# Tuning a nanobody against the flagellar protein FliT

The starting design is a 120-residue nanobody modelled against a largely helical surface of FliT, a flagellar protein from Paenibacillus. Every structure and effect on binding described here comes from computation, not experiment.

Target: MTDTEKLRHLVNKYSLLSNHTIANISELDEEQLLNYSEQRESIVNEIGSYTLLLTDDMKAEIKQLLIGEGVIVERMLEIKNEAAEWLEKRGNIRSQQNAYQHSYSADSVFIDYRK

Starting design: EVQLVESGGGLVQPGGSLRLSCTTSTSTFSNYLMGWYRQAPGKQRELVASINNPGNIYYADSMKGRFTISRDNARNTVFLEMNNLTTEDTAVYYCNAATVSSSGTIREYWGQGTQVTVSS

A model of the two together, with the target as the first chain:
């Protein structure tokens, strides 16, 4: 495939992954949301390799997908907060937030580096 | 495992029309991103058209106005209607399907292809 066809394919995959995750957001567990995050990171990084080929239509599609990510991020935070509340309810003050949530820049990976 | 079966290819004269069909074996067809690709001898496979589960459609620039993609979720089938065919449209046409599995990973499947030949 040409670079333009590869880019179109990447945008289609991003949309497929995002729409599925949003549509099933209340039913996905932590492992499924981590799988989403890993694949989303890979797709967005590859799209970044073709930024000069992005059409206005593709940019609009990506912008809508980025807006939709707010729903997914909120669900991830809800799961994290539920786990912390469960531990607090059992008399454990220490939460598990630092074991898997320390600042190895997970949020920066989802920051769009496009100009 | 999803099986994709293309049909409707054949020999047609320039200016003619063909309708390709791709039937899937899955009960979750409505969740799939469906696409048509083609490969002429000695050329790279190229995207012709795609249609996602909300119904958004993409056409490659060279196909716009001549080709129409559609889907029938009740019959688990995607179609490509091809009009005003020329010899440059001679290729094997492949059905492609993509979805997100229950584990949250993208899965992609290809059909075996159907030959379209445009010749006088």

Numbering is sequential along each chain. In the binder's CDR3 loop, V100 rests on target L16, L17 and H20, I106 lies against target K13, and the backbone hydrogen-bonds to target Q32, N35 and Q39. Binder L33 in CDR1 covers target N12 and L16, while Y58 in CDR2 leans on target R8.

## CDR3 and the edge of CDR2

Briefly, what does T105N+I106N do to binding?

Prediction: It impairs it severely. In CDR3, T105 only grazes target N35 and Q39, while I106 sets a hydrocarbon side chain against target K13. With two polar asparagines there, no reliable binding geometry emerges.

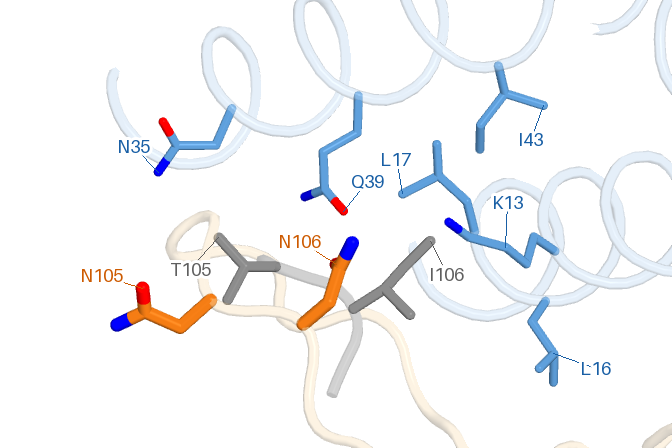
T105N+I106N near target K13, N35 and Q39, with old side chains in gray, new ones in orange and target residues in blue. Throughout, dashed lines are the polar contacts of just the one model drawn; only those that persist from model to model count as bonds in the text.

Is S50A+Y58R worth pursuing?

Prediction: No, it binds far worse. These CDR2 substitutions remove a hydroxyl near target N12 and replace the ring on target R8 with a positive charge. Repulsion between arginines is plausible, but the pose is uncertain and neither change is isolated.

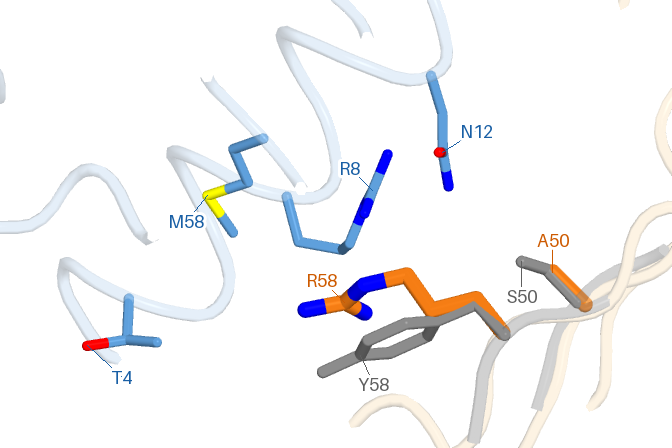
S50A+Y58R laid onto the earlier pose, near target R8 and N12.

What would you expect from V100Y?

Prediction: Expect much weaker binding. The compact CDR3 valine fits against target L16, L17 and H20. Tyrosine is probably too bulky for that spot, and the mutant cannot be placed with confidence.

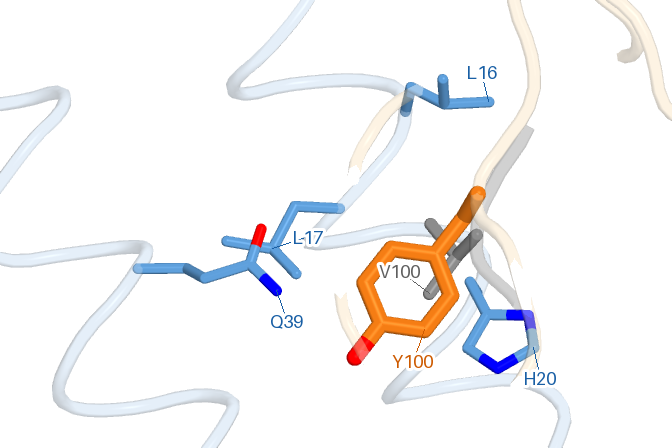
V100Y beside target L16, L17 and H20.

In short, how does T105A+I106V affect binding?

Prediction: It weakens it greatly. Both CDR3 side chains shrink, and the pose becomes unreliable. Valine may offer target K13 too little surface, although the alanine could also contribute.

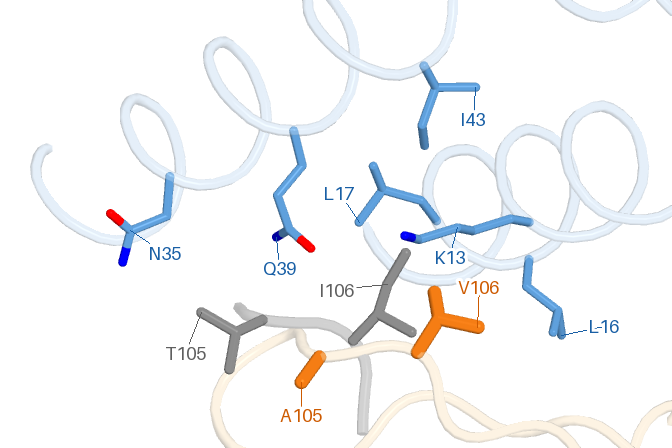
T105A+I106V near target K13, N35 and Q39.

Does S50A+G104L merit a follow-up?

Prediction: No, it binds worse. Binder G104 uses its backbone to bond with target Q39, and leucine adds considerable bulk there. Without a dependable pose, crowding cannot be separated from loss of the binder's S50 hydroxyl.

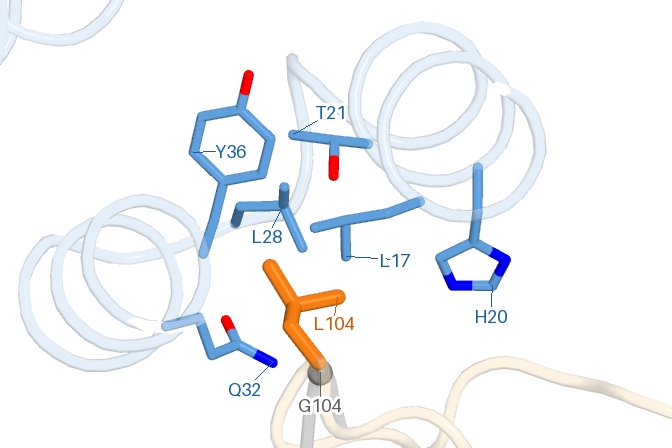
G104L among target H20, L28, Q32 and Y36.

What should happen with I106N alone?

Prediction: Expect far weaker binding, with no trustworthy pose. Asparagine could in principle keep the backbone bond to target Q39, so the likelier loss is isoleucine's nonpolar contact with target K13.

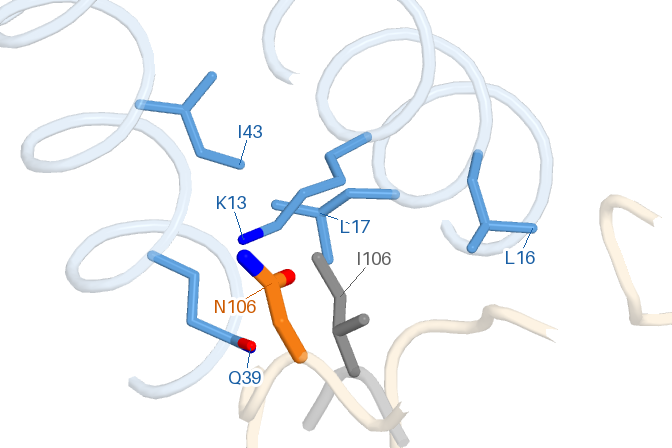
I106N laid onto the earlier pose, near target K13, L17 and Q39.

Briefly, what does T105L do?

Prediction: It improves binding. Where threonine only brushes target N35 and Q39, leucine settles against N35, probably thanks to its longer reach. This mutant becomes the best design so far.

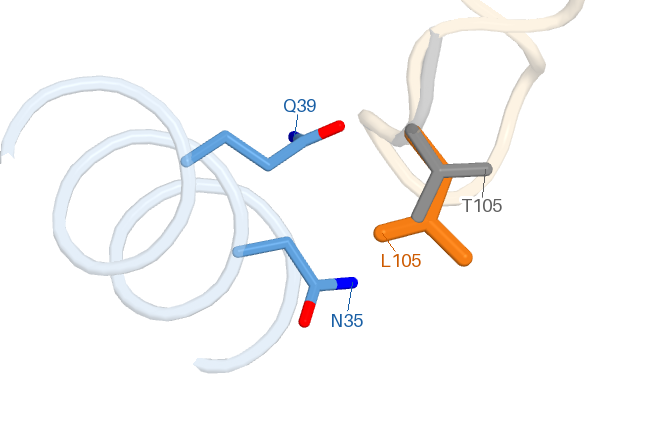
T105L beside target N35 and Q39.

Is adding N56R+G104V worthwhile?

Prediction: Yes, it binds better. In CDR2, N56 has no steady partner, whereas arginine forms a salt bridge with target E61. In CDR3, V104 keeps the backbone bond to target Q39 and nestles among target H20, L28, Q32 and Y36, apparently filling space that glycine leaves empty. Either substitution could drive the gain, and both carry forward.

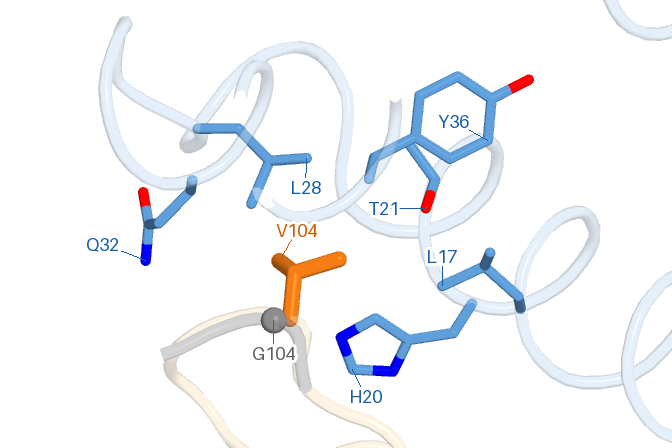
G104V among target H20, L28, Q32 and Y36.

## Around target N12 and L16

What would you expect from N52L?

Prediction: Expect roughly unchanged binding. N52 in CDR2 has no consistent contact to lose at this stage, and leucine merely skims target S15 and L16. The asparagine stays.

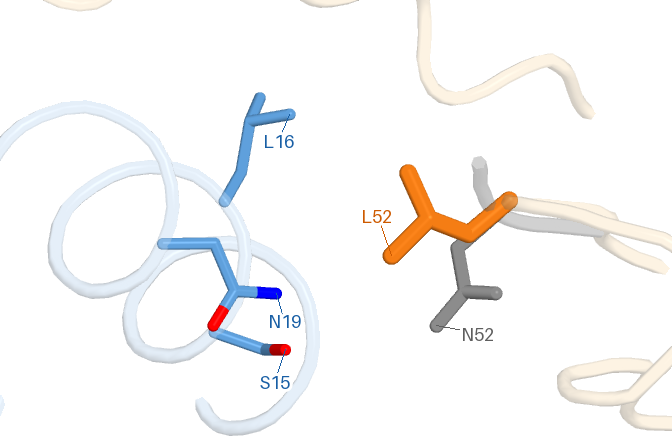
N52L near target S15, L16 and N19.

In brief, how does L33T+R56Y affect binding?

Prediction: It strengthens it. Threonine in CDR1 keeps contact with target N12 but releases L16, and tyrosine lies against target E61 without the salt bridge. Binder N52 now touches and hydrogen-bonds to target N12, binder L47 meets target R8, and binder V100 loses target L17.

The smaller residue at 33 may let CDR2 settle closer, though the two substitutions cannot be credited separately. Both join the best design so far.

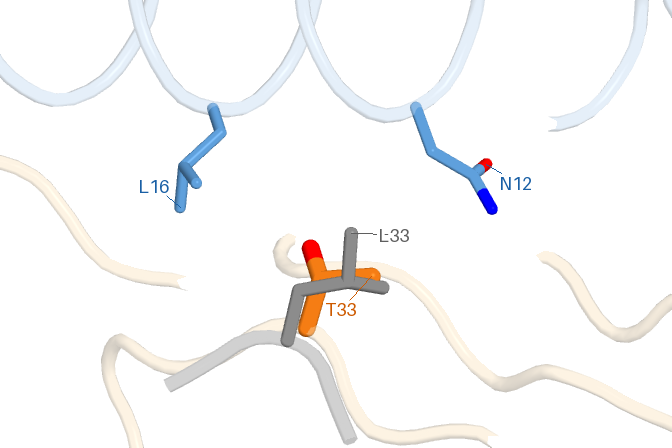
L33T beside target N12 and L16.

Is T33M+T99V worth pursuing?

Prediction: No, it binds far worse. Methionine still meets target N12, and CDR3 position 99 still just grazes target L16. Binder V100 regains target L17, but binder N52 loses its hydrogen bonds to target N12 and E61, a likely source of the damage.

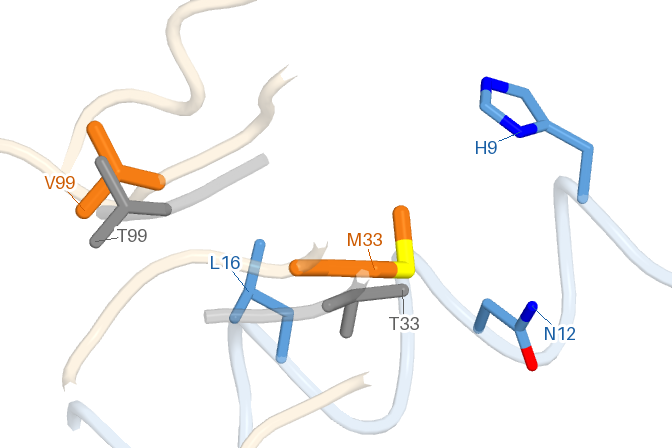
T33M+T99V near target H9, N12 and L16.

What should T33M do by itself?

Prediction: Expect much weaker binding. Position 33 stays on target N12 and binder V100 recovers target L17, yet binder S50 and N52 both lose hydrogen bonds to N12. The longer side chain seems to disturb its polar neighbours.

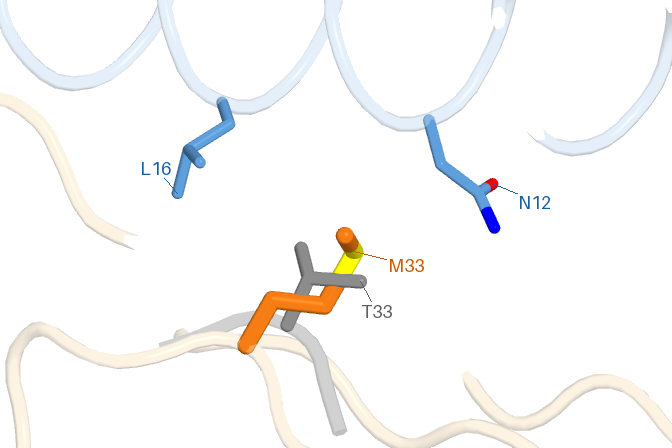
T33M beside target N12 and L16.

Briefly, what does A98V do to binding?

Prediction: It impairs it sharply. The CDR3 alanine lightly touches target L16, while valine instead brushes target T51, L54 and K59, suggesting a shifted pose. Binder L47, N52 and V104 lose contacts with target R8, E61 and H20, respectively.

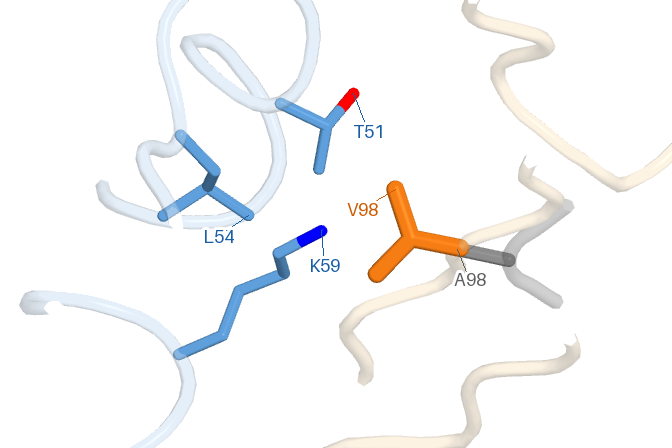
A98V near target T51, L54 and K59, with the old binder laid onto the new pose.

Does T33N+S103G deserve a follow-up?

Prediction: No, it binds much worse, and its placement is uncertain. Asparagine may fit target N12 less well than threonine, or glycine may loosen the CDR3 backbone that bonds to target N35.

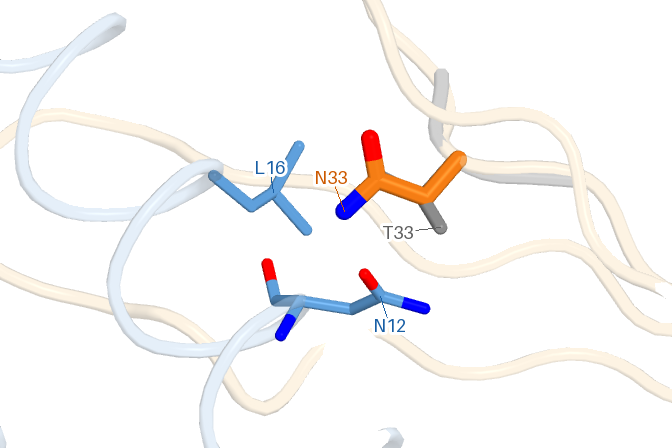
T33N laid onto the earlier pose, beside target N12 and L16.

## Across the interface from target L16 to E61

What would you expect from N52L+T99V?

Prediction: Expect far weaker binding. Binder N52 now hydrogen-bonds to target N12 and E61, which leucine's side chain cannot do. Binder T33 also loses target N12, and binder Y58 replaces Y56 on target E61. Position 99 remains marginal, though it cannot be cleared of blame. The once neutral N52L probably hurts because asparagine has since acquired partners.

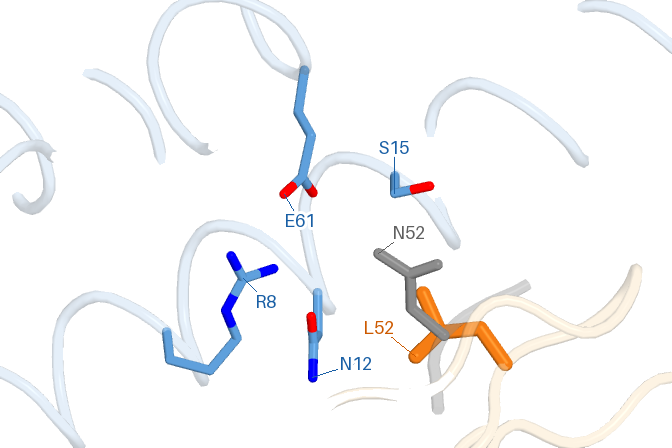
N52L near target N12, S15 and E61.

In short, what does T33M+A98V do?

Prediction: It impairs binding, though less than either substitution alone. Both new side chains press on target L16, and binder E108 gains a salt bridge with target K13. That may partly offset the lost contacts from binder L47, S50 and N52 to target R8, N12 and E61, respectively.

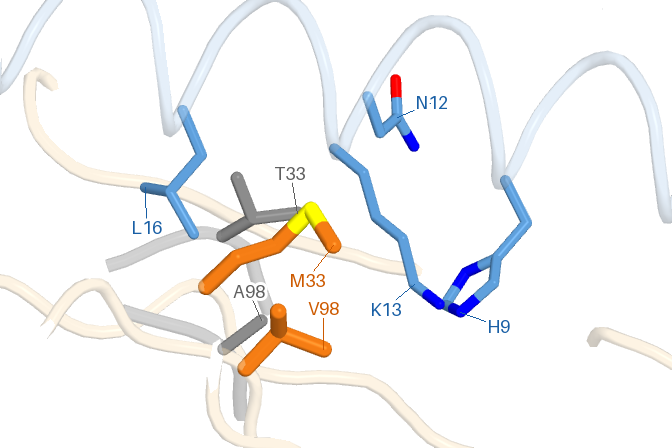
T33M+A98V near target N12, K13 and L16.

Is P54H+Y56K worth pursuing?

Prediction: No, it binds far worse. In CDR2, histidine gives up proline's light touch on target S15 and N19. Lysine, despite its complementary charge, scarcely reaches target E61, where tyrosine makes firm contact. Binder T33 and N52 also lose target N12, perhaps because the loop changes shape without its rigid proline.

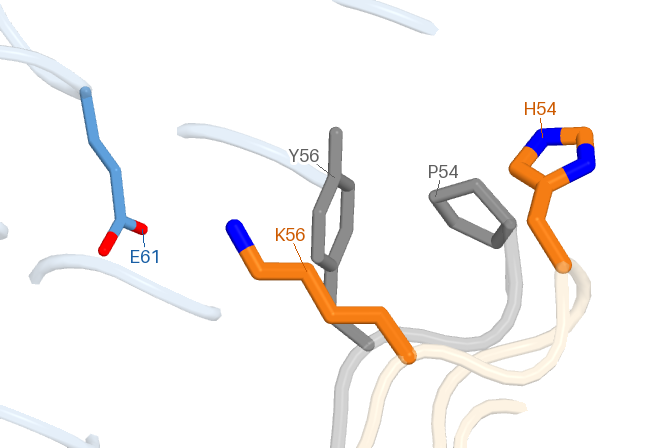
P54H+Y56K with target E61, the old binder laid onto the new pose.

## The interface as a whole

The best design overall carries L33T+N56Y+G104V+T105L. It is predicted to bind far better than the start, with a confidently modelled interface.

Final design: EVQLVESGGGLVQPGGSLRLSCTTSTSTFSNYTMGWYRQAPGKQRELVASINNPGYIYYADSMKGRFTISRDNARNTVFLEMNNLTTEDTAVYYCNAATVSSSVLIREYWGQGTQVTVSS

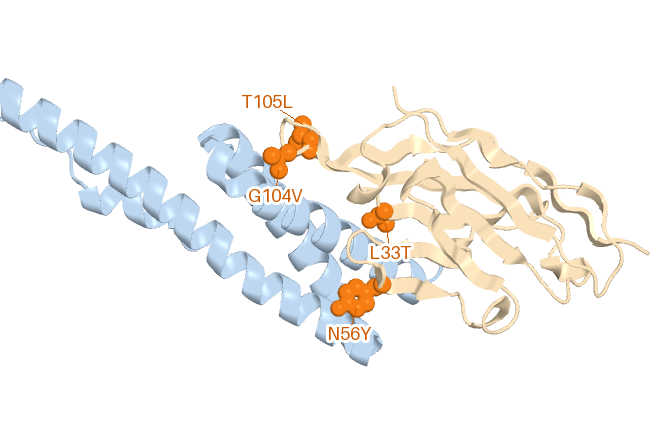
The final complex, with the target in pale blue, the binder in pale orange and side chains changed from the start as orange spheres.

The predictions favor a CDR3 whose backbone bonds to target Q32, N35 and Q39 while well-sized nonpolar side chains cover the surrounding surface. That means binder V100 on target L16 and H20, V104 among target H20, L28, Q32 and Y36, L105 on target N35, and I106 on target K13 and L17.

Around target N12, they favor small, polar binder residues: T33 for close contact, and S50 and N52 for hydrogen bonds. Binder tyrosines 56 and 58 supply broad surfaces against target E61 and R8, and a salt bridge at 56 appears unnecessary.

On the binder, the predictions argue against tyrosine at 100, asparagine at 106, methionine at 33 and valine at 98. They also discourage trading the hydrogen bonds to target N12 and E61 for extra hydrophobic contact nearby.